Mutating a minibinder against a Geoalkalibacter nucleotidyl transferase domain

The starting design is a 73-residue minibinder that lays its sheet against a polymerase nucleotidyl transferase domain-containing protein from Geoalkalibacter. All structures and binding outcomes here are computed, and none has been measured.

Target: MTTKILDQSRPAKSILDCSKQEIEDFLREKLIRHGVKEAYIFGSYAQNKLTMWSDLDLLIVTESQQSFIERPRQFFDLLDLGIPIDILVYTPEEFQKLRHSDSGFWRSFQENHLRIL

Starting design: QPPPELVAHAELDIEEDGRRRVVHLVILRDDGGRPTRILVFDLADPDDAELVRPDHPRFAVLLAGAERRRARR

Computed backbone of the complex, before any changes:
């Protein structure tokens, strides 16, 4: 199998092509339909450091029986927004244990996030 | 489950064996920061995910593409 990365000078749709309200309304609508009650945007979006190349960083708290790395698949309808989305899914129990951890990620998350549900 | 700093996502437009695909990657790293697994979701058929390990020739190519896309963030 031969794999080539196709070089693009910029994404077809940028996160900057959407208002924050459009993004947040879209996410809320979709996540509510999934039965999600707790979710956060973090990263460059929450820090007001978006560029045309930025991903939307999303953390979802919901029950799941899937392995951690398979969980994002159930939320790929969010990609209908047309921008790249980083999707992390934790169970409520996992999130409760981890959210105050003394790691670089969790410290940064605690300092800079937006709760949308 | 892994710490979230050891999980990265990227969306890539690729060509494999003459076919164009848009894929979403989930990249797992170990505690030393070394990438250990890439889960590849074809967005045209996301139920058919592929697990790529470091010994597969695709691994280095996909990783480099993902790192390049993420460096623009």
């Amino acid at each position: 199998m031969t794999t080539k990365i196709l070089d693009q000078s910029r994404p077809a749709k940028s996160i900057l092509d959407c208002s924050k309200q459009e993004i947040e309304d879209f996410l809320r609508e979709k996540l509510i339909r999934h039965g999600v009650k707790e979710a956060y945007i973090f990263g460059s979006y929450a820090q007001n450091k978006l560029t045309m190349w930025s991903d939307l960083d999303l953390l979802i708290v919901t029950e799941s029986q899937q392995s951690f790395i398979e969980r994002p698949r159930q939320f790929f309808d969010l990609l209908d927004l047309g921008i790249p989305i980083d999707i992390l899914v934790y169970t409520p129990e996992e999130f409760q244990k981890l959210r105050h951890s003394d790691s670089g990620f969790w410290r940064s998350f605690q300092e800079n996030h937006l709760r949308i549900l | 489950q892994p710490p979230p700093e050891l999980v990265a996502h990227a969306e890539l437009d690729i060509e494999e064996d003459g076919r164009r695909r848009v894929v979403h990657l989930v990249i797992l790293r170990d505690d030393g920061g070394r990438p250990t697994r890439i889960l590849v979701f074809d967005l045209a058929d996301p139920d058919d995910a592929e697990l790529v390990r470091p010994d597969h020739p695709r691994f280095a190519v996909l990783l480099a593409g993902a790192e390049r896309r993420r460096a623009r963030r």

The binder's first strand pairs with the target's N-terminal segment, around Lys4 and Leu6. Its second and third strands cover the target helix bearing Ile69, Glu70, Arg73 and Phe76. The binder's N-terminus rests on target Phe68, Phe105 and Trp106, while its C-terminal arginines reach Trp53 and several aspartates. Mutations are always in the binder, and each design is compared with the reference, meaning the best design so far.

Design 1. The Val7Met + Arg73Tyr form of the binder is predicted to grip the target less tightly. In the reference, Val7 sits against target Phe68, and binder Arg73 forms salt bridges with target Asp55, Asp57 and Asp86. Tyrosine lacks the charge to replace those bridges, which is a plausible cause. However, the variant cannot be placed reliably on the target, and methionine may share the blame.

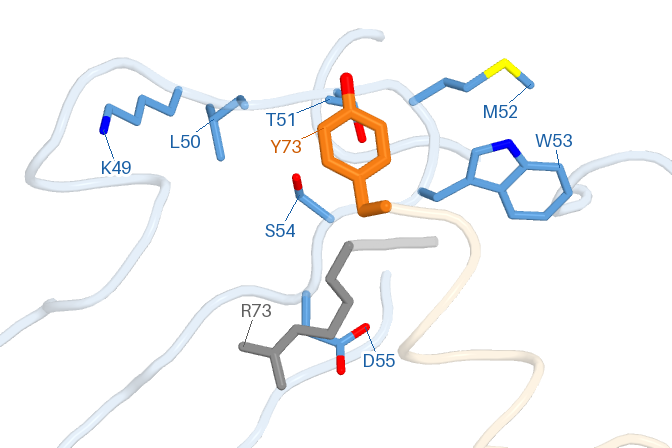
Arg73Tyr near target Trp53 and Asp55, with the variant laid onto the earlier pose, the old side chain in gray, the new one in orange and target residues in blue. Here and below, any dashes link polar atoms that lie close in one sampled model; some don't hold up in repeat predictions, and the text doesn't count them.

Design 2. After His9Phe + Glu11Gln, the predicted affinity for the target is higher. In the first strand, Phe9 gives up histidine's contact with target Pro72 and its hydrogen bond to the Ile87 backbone, but stays against Asp86 and Ile87 and adds Leu88. Gln11 settles onto target Pro84, which glutamate only grazed. Less polar side chains probably suit this largely hydrophobic stretch, even though binder Arg70 loses its salt bridge to Asp86. Both mutations enter the reference.

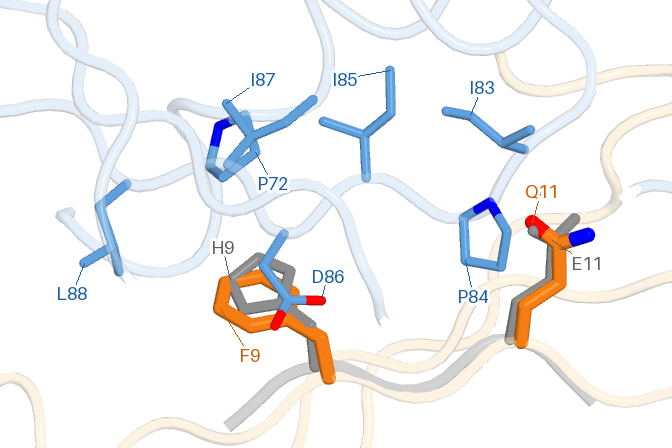
His9Phe and Glu11Gln beside target Pro84, Asp86, Ile87 and Leu88.

Design 3. Due to Pro46Tyr + Arg70Met, the modelled interaction is undermined. Loop residue 46 moves from target Phe76 to Asp80, seemingly a poorer partner for a ring. Helix position 70 has no consistent contact before or after. The binder's N-terminus also loses contact with target Tyr90, Glu94 and Trp106, so the effect extends beyond the mutated sites.

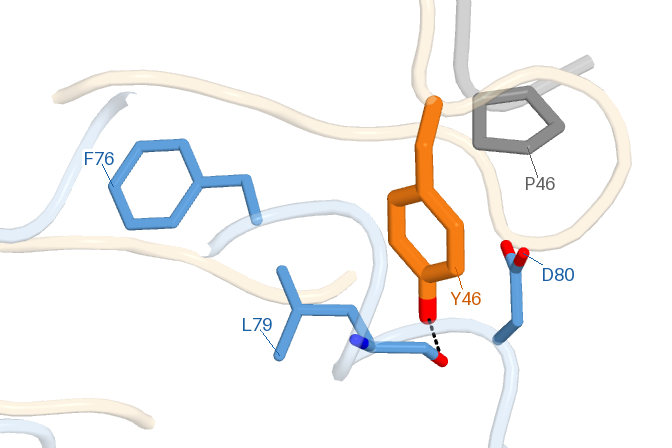
Pro46Tyr near target Phe76, Leu79 and Asp80, with the old binder laid onto the new pose.

Design 4. The Leu62Phe form is expected to grip the target about as tightly as the reference. This helix residue goes from brushing target Thr3 to resting on it, and binder Glu5 gains a hydrogen bond to the Phe105 backbone. A small, polar threonine may offer the ring too little surface to matter. Leucine stays.

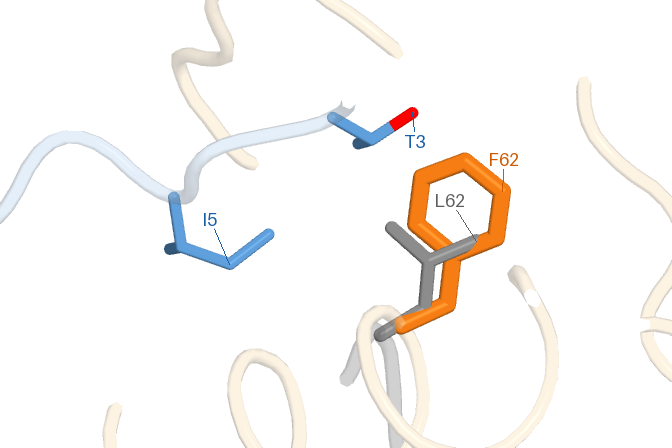
Leu62Phe next to target Thr3 and Ile5.

Design 5. After Glu15Lys + Arg73Tyr, the computed affinity is lower. Lys15 preserves the backbone pairing with target Lys4 and the contact with Leu6, though it puts like charges near each other. Tyr73 lies against target Trp53 instead of bridging to Asp55 and Asp86. Binder Val7 also leaves Phe68, and Arg72 loses its hydrogen bond to Gln8. Both designs containing Tyr73 fall behind, which suggests the charge matters, but neither tests it alone.

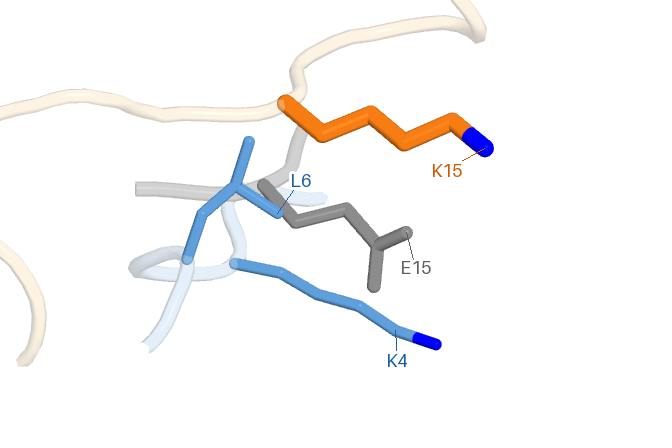
Glu15Lys alongside target Lys4 and Leu6.

Design 6. With Phe41Trp, the predicted interaction is essentially undisturbed. Either ring on the third strand lies against target Arg73 and Phe76. The larger indole finds no additional partner here, and the reference keeps phenylalanine.

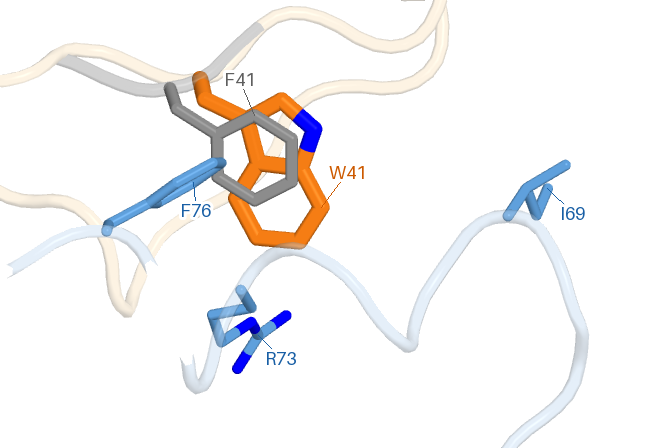
Phe41Trp facing target Ile69, Arg73 and Phe76.

Design 7. The Glu16Ala + Arg72Tyr form is predicted to grip the target far less tightly. In the reference, Glu16 touches target Met1 and hydrogen bonds to Thr3, while helix residue Arg72 leans on Trp53 and bonds to the Gln8 backbone. Alanine cannot make the side-chain bond, and tyrosine is a poor mimic of arginine. Two anchors may be failing together, but the variant's placement is too uncertain to say.

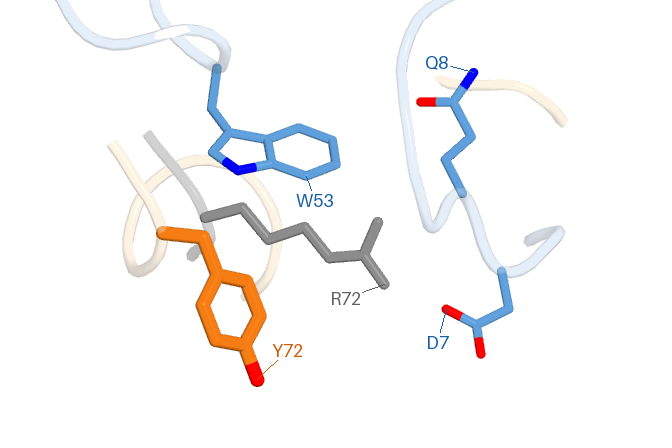
Arg72Tyr near target Asp7, Gln8 and Trp53.

Design 8. After Asp13Ala + Leu39Arg, the modelled affinity is higher. Ala13 retains the backbone bond and packing with target Leu6, and neighboring binder Ile14 now meets Thr3. On the third strand, Arg39 keeps leucine's contacts with target Ile69 and Glu70 and adds a salt bridge to Glu70. That charge pairing is an appealing explanation, although removing an acid beside Leu6 could also help. Both mutations are carried forward.

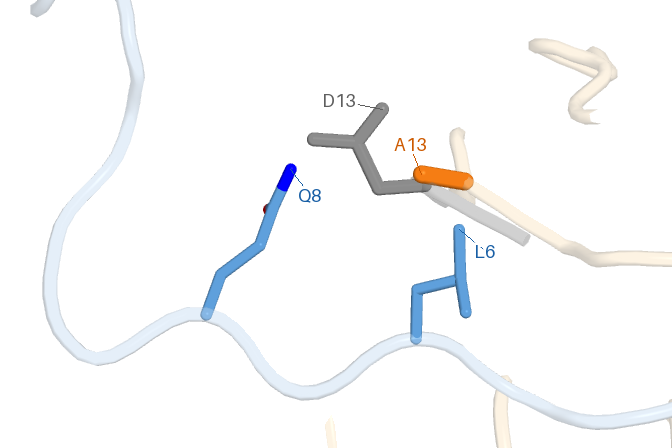
Asp13Ala beside target Leu6 and Gln8.

Design 9. Due to Phe41Trp, now on the updated reference, the predicted interaction is greatly reinforced. The indole keeps target Arg73 and Phe76 and also reaches Glu70 and Pro72, covering more of the helix. This same mutation made little difference in design 6, and the backgrounds differ only by Ala13 and Arg39. Perhaps nearby Arg39, paired with Glu70, helps seat the ring. Trp41 joins the reference.

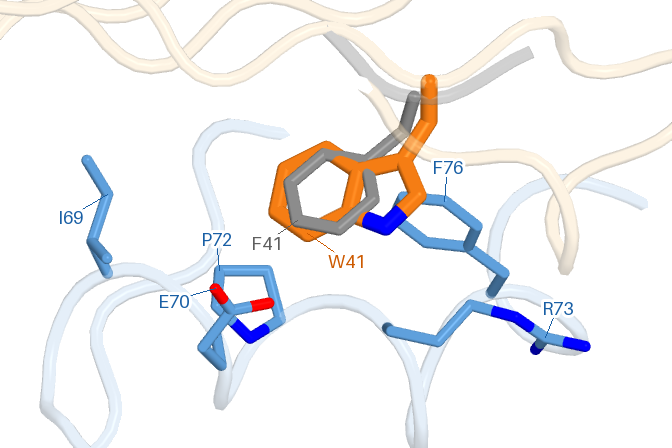
Phe41Trp against target Ile69, Glu70, Pro72, Arg73 and Phe76.

Design 10. The Phe9Tyr + Glu16Asp form is expected to grip the target much less tightly. Tyr9 touches the same target residues as phenylalanine: Asp86, Ile87 and Leu88. The shorter Asp16 still hydrogen bonds to target Thr3 but no longer nestles against it or Met1. Elsewhere, binder Glu5 loses its bond to Phe105 and Arg69 leaves Trp53. The lost packing or an awkwardly placed hydroxyl could be responsible, and this pair cannot separate them.

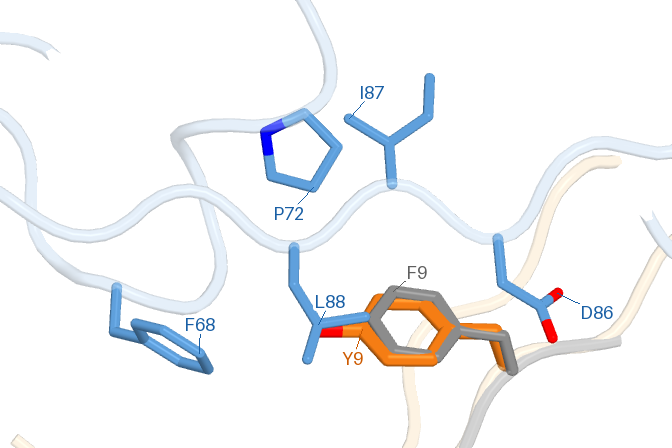
Phe9Tyr among target Phe68, Pro72, Asp86, Ile87 and Leu88.

Design 11. After Glu5Leu + Arg58Tyr, the computed affinity is much lower. Glu5, in the N-terminal loop, hydrogen bonds to target Ser103 and the Phe105 backbone, whereas leucine cannot and makes no lasting contact. Helix residue 58 shifts from target Met1 to Thr3. Binder Gln1, Pro4 and Phe9 lose contacts with Phe68, Phe105 and Ile87, respectively. Glutamate may be pinning this end of the binder, though Tyr58 could contribute to the loss.

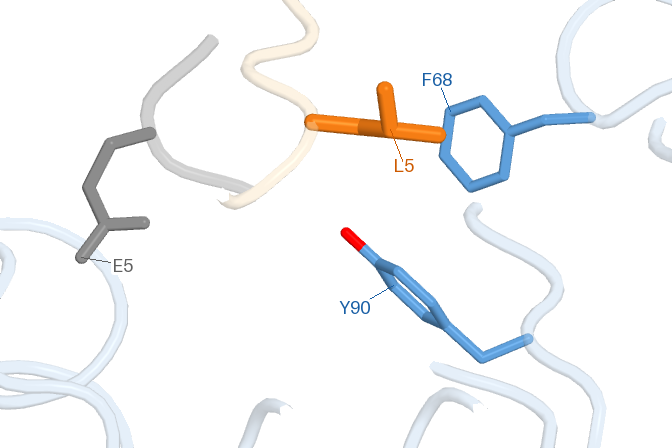
Glu5Leu with target Phe68 and Tyr90, and the old binder laid onto the new pose.

Design 12. Due to His24Tyr, the modelled interaction is reinforced. On the second strand, histidine touches only target Phe76. Tyrosine adds Leu79 and hydrogen bonds to the backbone of Ile85 and Ile87. It appears to suit the site by setting a ring against hydrophobic residues while its hydroxyl reaches the target's strand. Binder Arg39 slips off Ile69, but the design still becomes the reference.

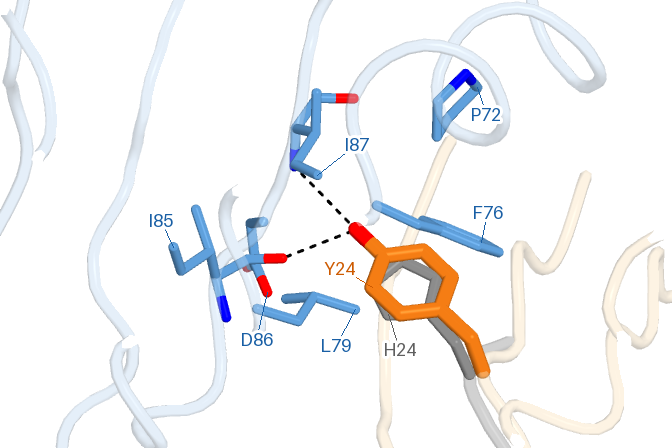
His24Tyr near target Phe76, Leu79, Ile85 and Ile87.

Design 13. The Ile14Val form is predicted to grip the target about as tightly as the reference. Isoleucine rests on target Thr3, while valine only skims Thr3 through Leu6. Both are beta-branched and comfortable in a strand, which may matter more than the extra carbon. Ile14 remains.

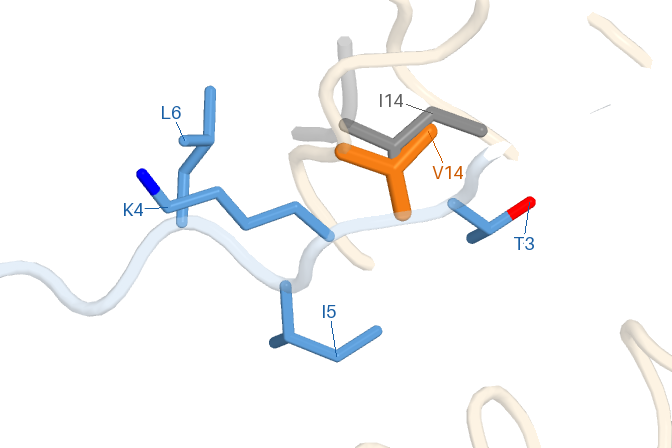
Ile14Val opposite target Thr3, Lys4, Ile5 and Leu6.

Design 14. After Gly32Ala + Pro35Ala, the expected affinity is about the same. Neither loop position engages the target consistently before or after, so little at the interface changes. The mutations are not kept.

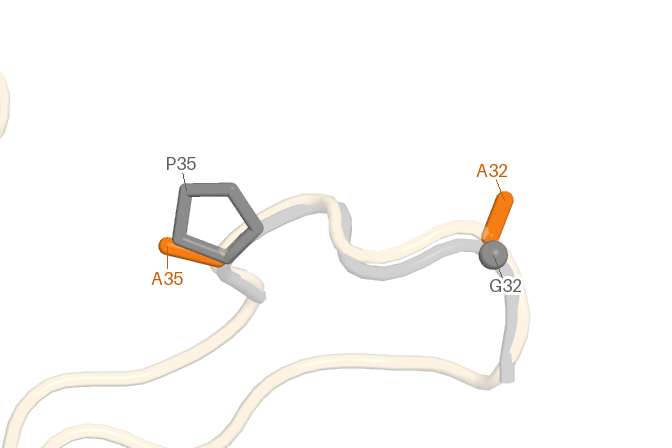
Gly32Ala and Pro35Ala, with no target residue close enough to be drawn.

Design 15. With Ile14Val + Glu50Ala, the computed interaction is largely undisturbed. This time valine holds the contact with target Thr3, and position 50 on the fourth strand makes no regular contact in either form. Binder Asp17 gains hydrogen bonds to the target's Thr2 backbone without a clear benefit, and the reference is unchanged.

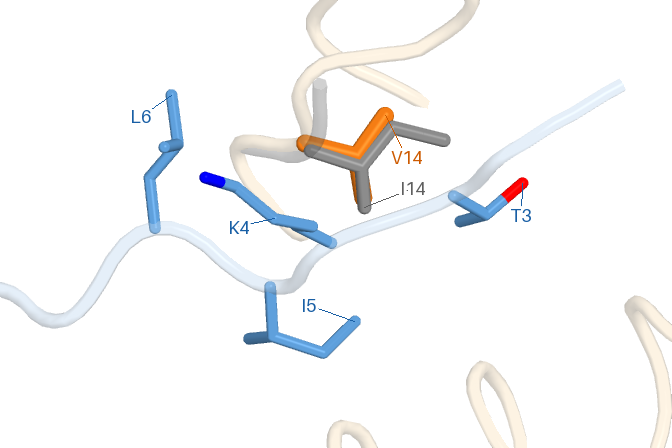
Ile14Val along the target segment from Thr3 to Leu6.

Design 16. The Tyr24Gly form is predicted to grip the target far less tightly. Removing the side chain erases the packing with target Phe76 and Leu79 and the bonds to Ile85 and Ile87. Binder Arg39 regains Ile69, but Gln1 and Pro4 lose contacts at the N-terminus. Glycine may also weaken the binder's own strand. The order of tyrosine over histidine, with glycine well below tyrosine, fits a site that rewards a ring with a long polar reach.

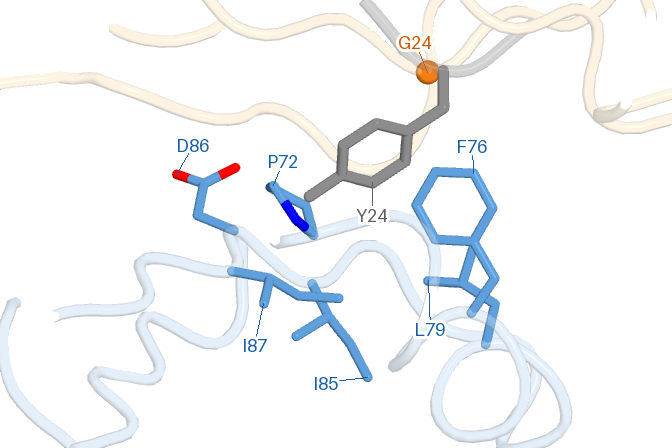
Tyr24Gly near target Phe76, Leu79, Ile85 and Ile87.

The best design overall is design 12, carrying His9Phe + Glu11Gln + Asp13Ala + His24Tyr + Leu39Arg + Phe41Trp. It is predicted to bind far better than the start, with a confidently modelled interface.

Final design: QPPPELVAFAQLAIEEDGRRRVVYLVILRDDGGRPTRIRVWDLADPDDAELVRPDHPRFAVLLAGAERRRARR

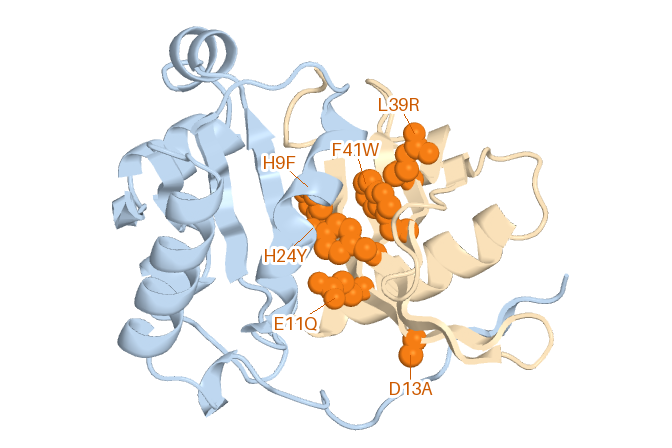
The whole final complex, with the target in pale blue, the binder in pale orange and side chains that differ from the start as orange spheres.

For this target, the predictions favor aromatic side chains on the binder's sheet. The clearest cases are Tyr24, spanning the target's Phe76 helix and Ile87 strand, and Trp41, covering target Glu70, Pro72, Arg73 and Phe76 in the background containing Ala13 and Arg39. They also favor Phe9 by target Leu88, neutral Gln11 on Pro84, Ala13 on Leu6 and Arg39 opposite Glu70, though these were tested only in pairs.

Around that core, the predictions favor keeping the strand pairing with the target's N-terminus, the glutamates at binder positions 5 and 16 for hydrogen bonding, and the arginines at 72 and 73 facing the acidic region around target Trp53. Avoid stripping the side chain from position 24, and be wary of shortening Glu16, making position 5 hydrophobic or trading those arginines for tyrosine, all of which occur in paired mutations predicted to bind worse. Binder positions 14, 32, 35, 50 and 62 appear tolerant of the substitutions tried, with no predicted gain.